Side-chain requirements for a minibinder against a PKD domain-containing protein

The binder covers a surface of strands, loops and a short helical stretch on a PKD domain-containing protein from Tetrasphaera jenkinsii, where leucines, prolines and aromatic rings lie among polar residues. Every structure and binding outcome described here is computed rather than measured.

Target sequence: MAMITDAFHKTPLAAPQLTMQPPGGKTLVTLPNFFQVSWPDRGVLPGELDTLSAADWFGMNITLKPELNSITYSFGDGSTVGPTLNLGGPYPSGDITKTFDEAGEFQVSADAVYTGWVSIDGSEWIEIPGTVAIAGTPERVSVKTARNSLYLS

Starting binder, 69 residues: SLKLELKEDDDFGDAMLKFYAFVLELRKDKKMSKAEKIKEVKKAFKQVKKKFPGEDYEDQTEEYAIGQV

Predicted complex (target, then binder):
Amino acid sequence: MAMITDAFHKTPLAAPQLTMQPPGGKTLVTLPNFFQVSWPDRGVLPGELDTLSAADWFGMNITLKPELNSITYSFGDGSTVGPTLNLGGPYPSGDITKTFDEAGEFQVSADAVYTGWVSIDGSEWIEIPGTVAIAGTPERVSVKTARNSLYLS
Amino acid sequence: SLKLELKEDDDFGDAMLKFYAFVLELRKDKKMSKAEKIKEVKKAFKQVKKKFPGEDYEDQTEEYAIGQV
Repeated sequence: MAMITDAFHKTPLAAPQLTMQPPGGKTLVTLPNFFQVSWPDRGVLPGELDTLSAADWFGMNITLKPELNSITYSFGDGSTVGPTLNLGGPYPSGDITKTFDEAGEFQVSADAVYTGWVSIDGSEWIEIPGTVAIAGTPERVSVKTARNSLYLS
Repeated sequence: SLKLELKEDDDFGDAMLKFYAFVLELRKDKKMSKAEKIKEVKKAFKQVKKKFPGEDYEDQTEEYAIGQV
């Protein structure tokens, strides 16, 4: 079990990434922003089976299954949402929203906590003790006050 | 009437920011009906798309903007 716990902690677990609506990395004070977790095309995703090399494990077939335990959203102004299993979404139904009160540059991120399960030579799933925290990639959001390009008639 | 103005040196992010600022100004207008505001949002969004036709506009972008008026 100690060797298996170490192997899980070394697993390249997928780091969550955020997308924002509106797109483009720029928004306005007072505008509600909708966030959604996206998963990169690399790393072991939540629920994805990771089978270790039998040569490294005395001929045993060790399969790891990571499970998403929580996401915590950070908006760069000290505010957070979570821990939660809510992955957000776009307007109108997305639940992970943020309205900034001041202009500035903010680093937004989603941080994952994983638990894991192991199967040895096709055994039933055994829970791996402990959790693994994976920091998400921060995204820069530029928040501005409104500037209008208006024609009055 | 209010109009969206996109300058030659605006990049996509700037244009989208101006678009949302225009939407917020429509929201403040007490004389226009909601239907009239929606029409103006759609017209303004077409201007952005004409200037930046190669950009990836999420399907919900127009719906999001309409929801703010």

The binder meets this surface with its N-terminal loop, helix 1, helix 3 and the loop preceding helix 3. Each step mutates the current lead, initially the starting design, and is compared with it.

Step 1. L2I alters an N-terminal loop residue that rests against target L150. Given this mutation, the variant is expected to bind about as well as the current lead, which stays. Isoleucine keeps the contact, suggesting that either aliphatic shape serves, and binder K7 now meets target S153.

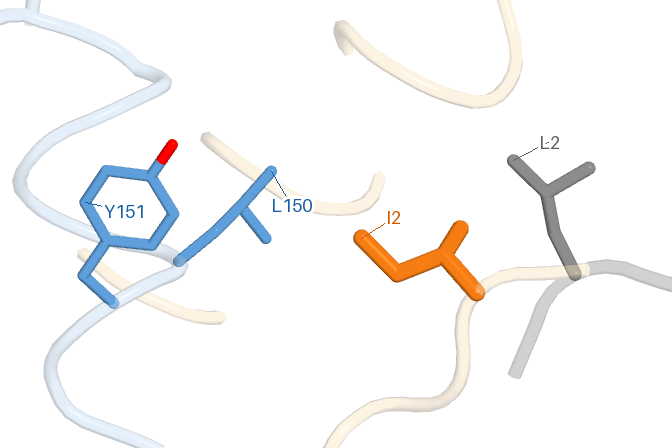
L2I near target L150 and Y151, with the old side chain gray, the new one orange and target residues blue. Throughout, dashed lines are the polar contacts of just the one model drawn; the discussion ignores those that don't recur across predictions.

Step 2. E25K reverses the charge of a helix 1 residue lying against target L150. The prediction is parity in affinity, and E25 is kept. Lysine only grazes target R147 and N148, so neither the negative charge nor the L150 contact appears essential.

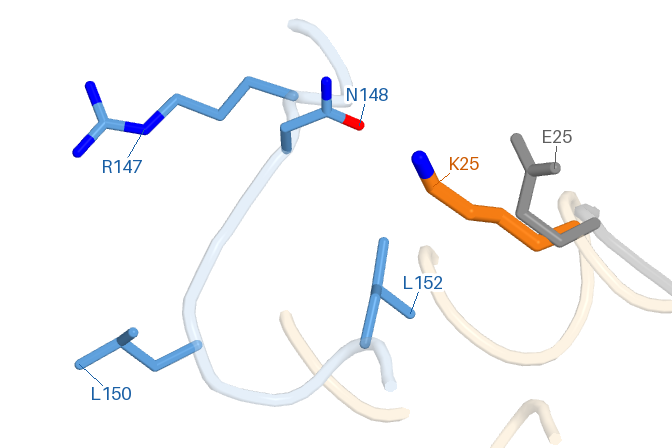
E25K with target R147, N148, L150 and L152.

Step 3. E63P replaces a helix 3 glutamate that touches target Y91. Against the current lead, it likely wins on binding and is carried forward. Proline also lies against Y91. Its ring suits an aromatic face and may steady the backbone near the start of the helix.

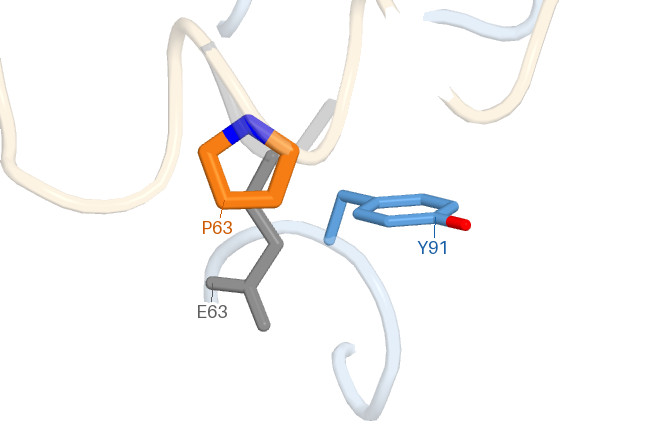
E63P beside target Y91.

Step 4. M16K/Y20V changes helix 1, where M16 brushes target P23 and Y20 covers target P22 and L31. When these mutations are introduced, predicted binding declines sharply, and both are dropped. The variant cannot be placed reliably on the target. Losing the aromatic cover is a plausible cause, but the added charge may also contribute.

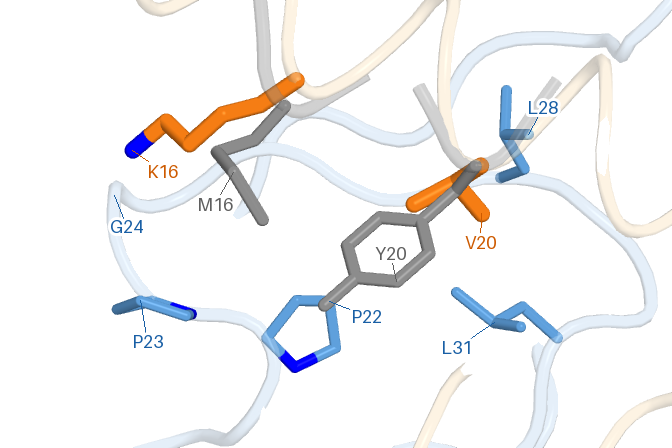
M16K/Y20V with target P22, P23, G24, L28 and L31.

Step 5. A21N alters a helix 1 alanine nestled against target A146 and L150. The variant is expected to fall short of the current lead and is set aside. Asparagine makes only glancing contact with target L28, A146 and S149, and probably fits this close, largely nonpolar spot poorly.

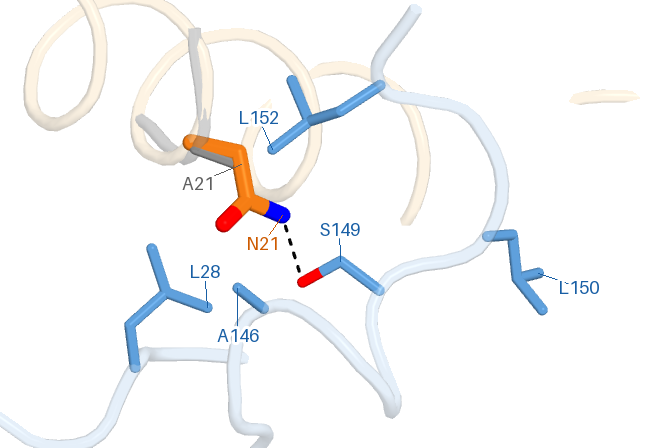
A21N with target L28, A146, S149, L150 and L152.

Step 6. K18E reverses a charge on helix 1 at a residue that skims target S149 and L152. Predicted affinity is about level, and K18 stays. Glutamate finds no lasting partner on the target, consistent with a peripheral position.

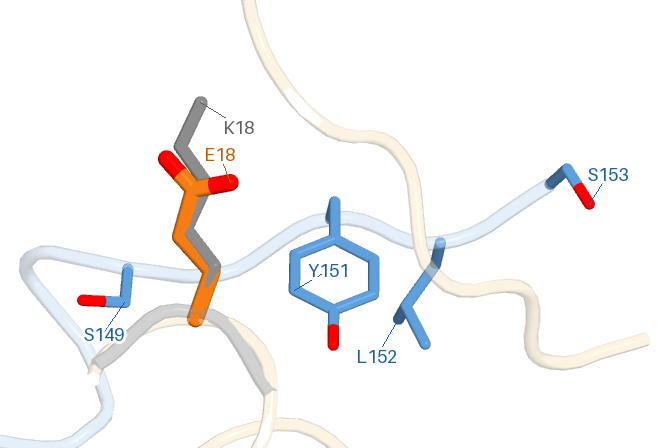
K18E with target S149, Y151, L152 and S153.

Step 7. Q60F changes the loop before helix 3, where glutamine touches target P90 and hydrogen-bonds through its backbone to target Q21. Against the current lead, it likely loses on binding and is discarded. Phenylalanine lies against Q21 and P90 without the hydrogen bond, while binder S1 gains a backbone bond to target S153. A bulky ring may be a poor substitute for polar pairing here.

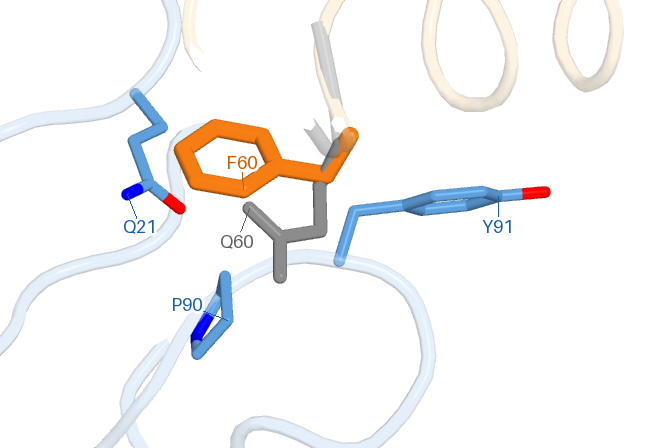
Q60F with target Q21, P90 and Y91.

Step 8. E25D/Y64M shortens the glutamate beside target L150 and replaces a helix 3 tyrosine. That tyrosine contacts target Q21, P22, L31, P32, F34 and Y91, and hydrogen-bonds to the P32 backbone. With both mutations, modelled binding falls steeply, and neither is kept. No dependable bound arrangement emerges. Y64M is the likelier cause, since methionine lacks both ring and hydroxyl and position 25 tolerates lysine, but neither mutation is tested alone.

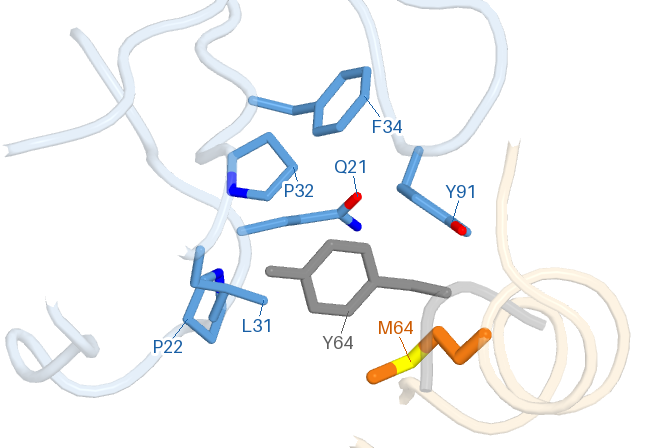
Y64M with target Q21, P22, L31, P32, F34 and Y91.

Step 9. D9P/L24Y alters a loop aspartate with no persistent target contact and a helix 1 leucine seated against target L28 and L31. The variant is expected to bind less well than the current lead, which stands. Its position on the target is uncertain. Tyrosine may be too large for the leucine's place, although proline could also disturb the loop.

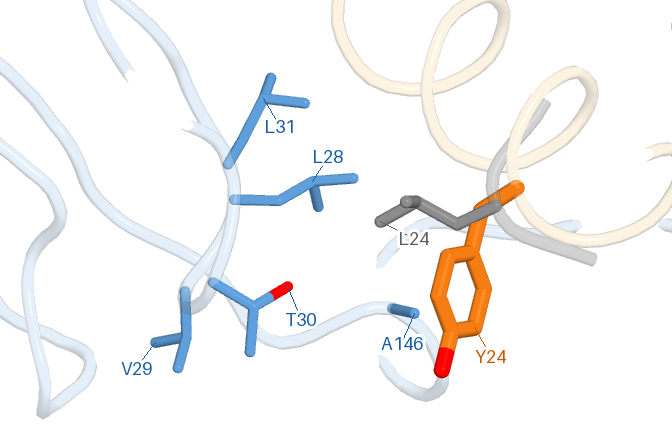
L24Y with target L28, V29, T30, L31 and A146.

Step 10. A21Y puts an aromatic ring in place of the alanine facing target A146 and L150. The prediction is a loss of affinity, so A21 remains. Tyrosine reaches the same residues, but binder P63 loses contact with target Y91. Together with A21N, this suggests that larger side chains here disturb the seating of the binder.

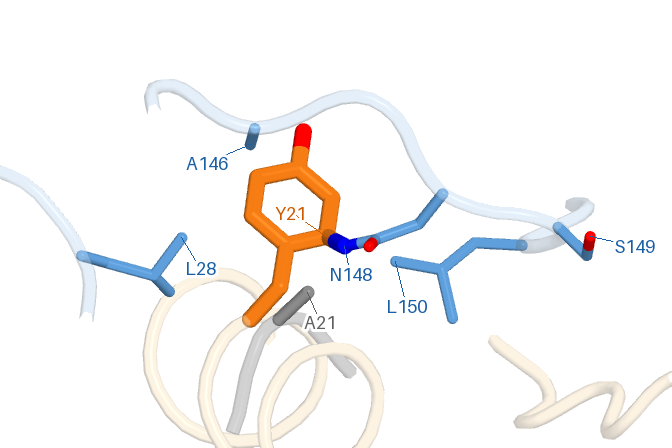
A21Y with target L28, A146, N148, S149 and L150.

Step 11. L24W enlarges the side chain that meets target L28 and L31. Against the current lead, it likely loses on binding and is not adopted. The model settles on no reliable placement. Because this mutation stands alone, it supports the inference that a large aromatic does not fit at position 24.

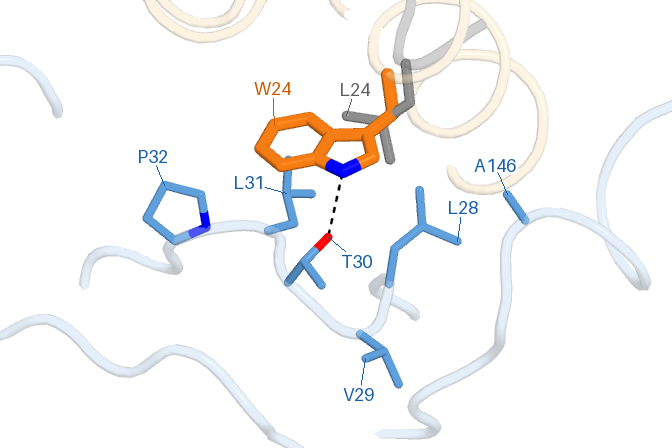
L24W with target L28, V29, T30, L31, P32 and A146.

Step 12. L17M/D56K changes a helix 1 leucine touching target K26, T27, L28, K144 and S149, and a loop aspartate with no stable target contact. When the pair is introduced, predicted binding improves, and both are carried forward. Methionine keeps these contacts except S149, while K56 stays clear of the target. A flexible nonpolar chain may fit better among L28 and the lysine stems, but the charge reversal could equally be responsible.

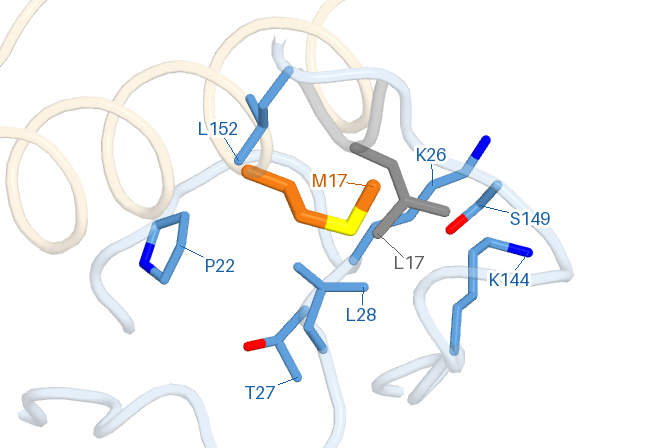
L17M with target P22, K26, T27, L28, K144, S149 and L152.

Step 13. Q60N shortens the loop glutamine that rests on target P90. Given this mutation, the variant is expected to surpass the current lead, and it takes its place. Asparagine hydrogen-bonds to target Q21 and to the backbone of target Y91. The shorter chain apparently holds its amide at the right distance for these partners, which phenylalanine's ring cannot engage in this way.

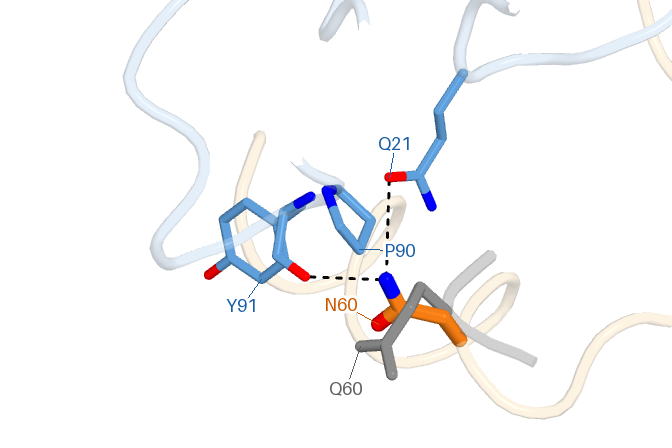
Q60N with target Q21, P90 and Y91, the old binder overlaid on the new pose.

Step 14. K3W replaces an N-terminal lysine that lightly touches target Y151 and S153. Affinity is predicted to be about unchanged, and K3 is retained. Tryptophan settles against Y151, and binder S1 gains a backbone hydrogen bond to S153. Added contact at this edge seems to count for little.

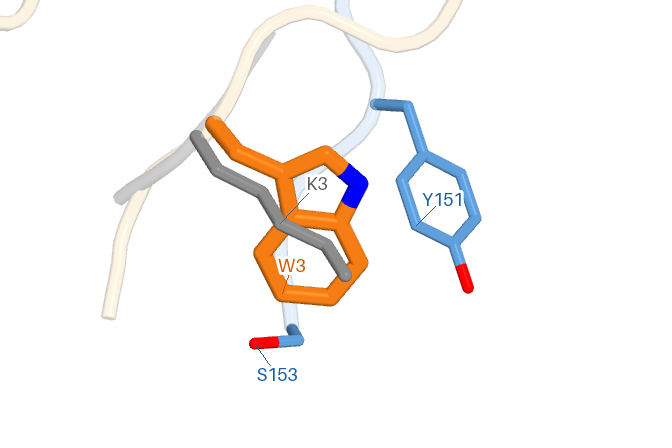
K3W with target Y151 and S153.

Step 15. E5I replaces an N-terminal loop glutamate lying against target Y151. Against the current lead, it likely wins on binding and is carried forward. Isoleucine makes no sustained contact with the target, so the contacts do not explain the gain.

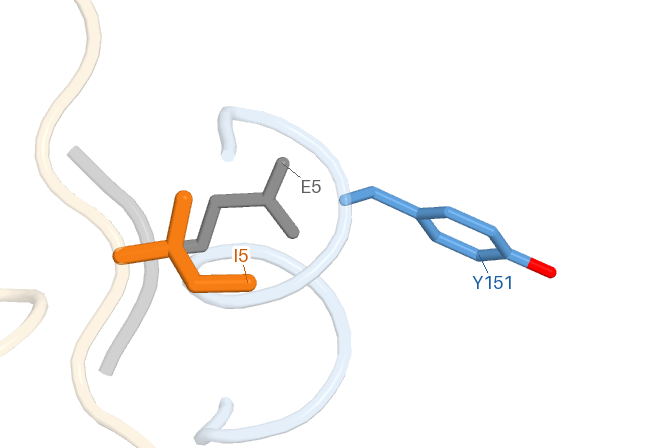
E5I near target Y151.

Step 16. Q68V alters a helix 3 glutamine that leans on target L31 and P32. When it is introduced, predicted binding holds steady, and Q68 stays. Valine touches the same residues, suggesting that the carbon portion of the side chain matters more than the amide.

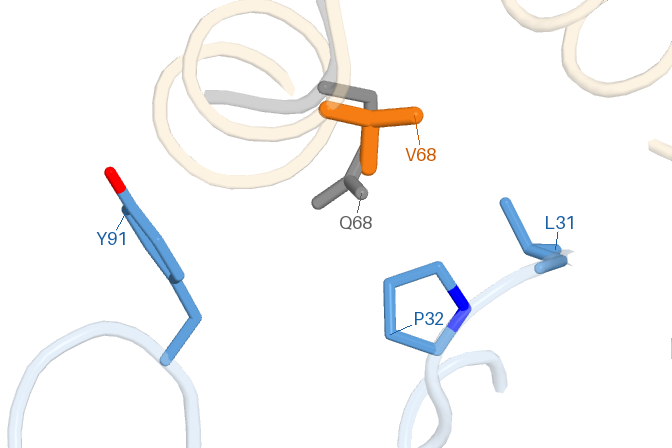
Q68V with target L31, P32 and Y91.

Step 17. L24A trims the helix 1 leucine that contacts target L28 and L31. The variant is expected to fall far short of the current lead and is rejected. Alanine no longer holds contact with the target, and binder R27 loses its hydrogen bond to target T30. With the aromatic variants also faring worse, this site appears to need a nonpolar side chain of about leucine's size.

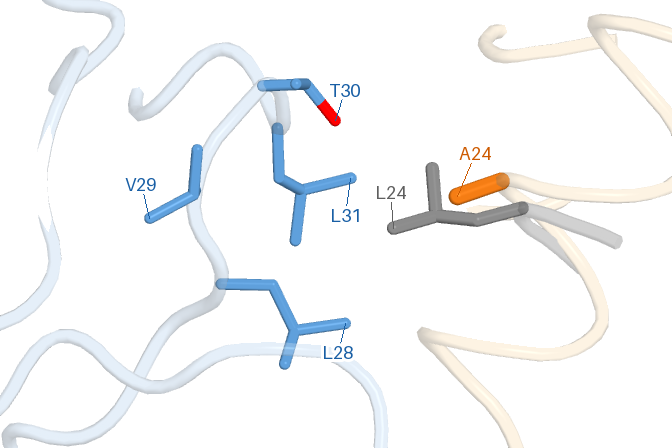
L24A with target L28, V29, T30 and L31.

Step 18. N60H replaces the asparagine that hydrogen-bonds to target Q21 and the Y91 backbone. The prediction is a large loss of affinity, and N60 is kept. Histidine lies against target P90 and bonds to Q21 only through its backbone, although binder P63 regains contact with Y91. As with phenylalanine, a ring seems unable to reproduce the geometry of the short amide.

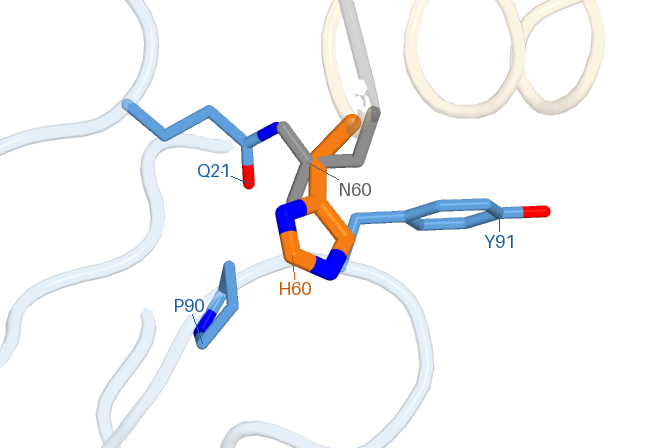
N60H with target Q21, P90 and Y91.

Step 19. K7P changes an N-terminal loop lysine with no consistent target contact. Against the current lead, it likely ties on binding and is not taken up. Proline also stays off the target. Binder S1 and K3 gain backbone hydrogen bonds to target S153 and Y151, respectively, while binder M17 loses contact with target K144, and these shifts may offset each other.

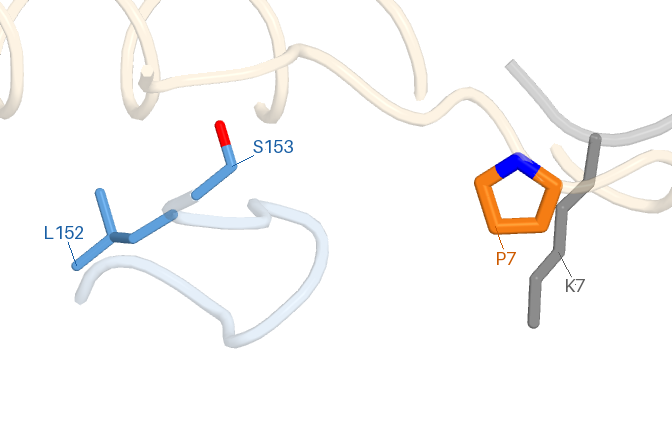
K7P near target L152 and S153.

The best design overall is the lead from step 15, which carries E5I/L17M/D56K/Q60N/E63P. It is predicted to bind far better than the starting design, and its interface is modelled with confidence.

Final binder: SLKLILKEDDDFGDAMMKFYAFVLELRKDKKMSKAEKIKEVKKAFKQVKKKFPGEKYEDNTEPYAIGQV

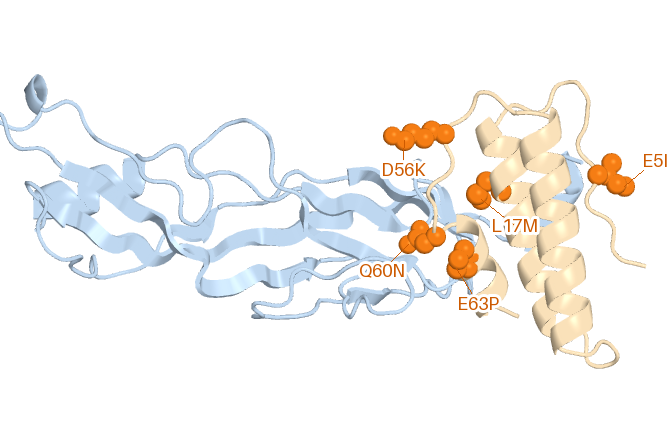
The final complex, with the target pale blue, the binder pale orange and side chains that differ from the start shown as orange spheres.

The predictions favor a binder that fits closely over the nonpolar patch around target P22, L28 and L31. On binder helix 1, they favor leucine at 24, a small alanine at 21 against target A146, and methionine at 17, whose benefit is not separated from that of K56. Binder Y20 and Y64 supply aromatic cover and seem worth keeping, although each is replaced only alongside another mutation. Polar bonds flank the patch: binder R27 engages target T30, and a short amide at binder position 60 links target Q21 to the Y91 backbone. Proline at 63 and isoleucine at 5 are also favored, though neither holds a steady target contact in the final model.

Binder positions 2, 3, 7, 18, 25 and 68 tolerate the single substitutions tried, and extra contacts with the target's C-terminal tail bring no clear predicted gain. The predictions argue against enlarging position 21, shrinking position 24 or giving it a bulky aromatic, and placing phenylalanine or histidine at position 60.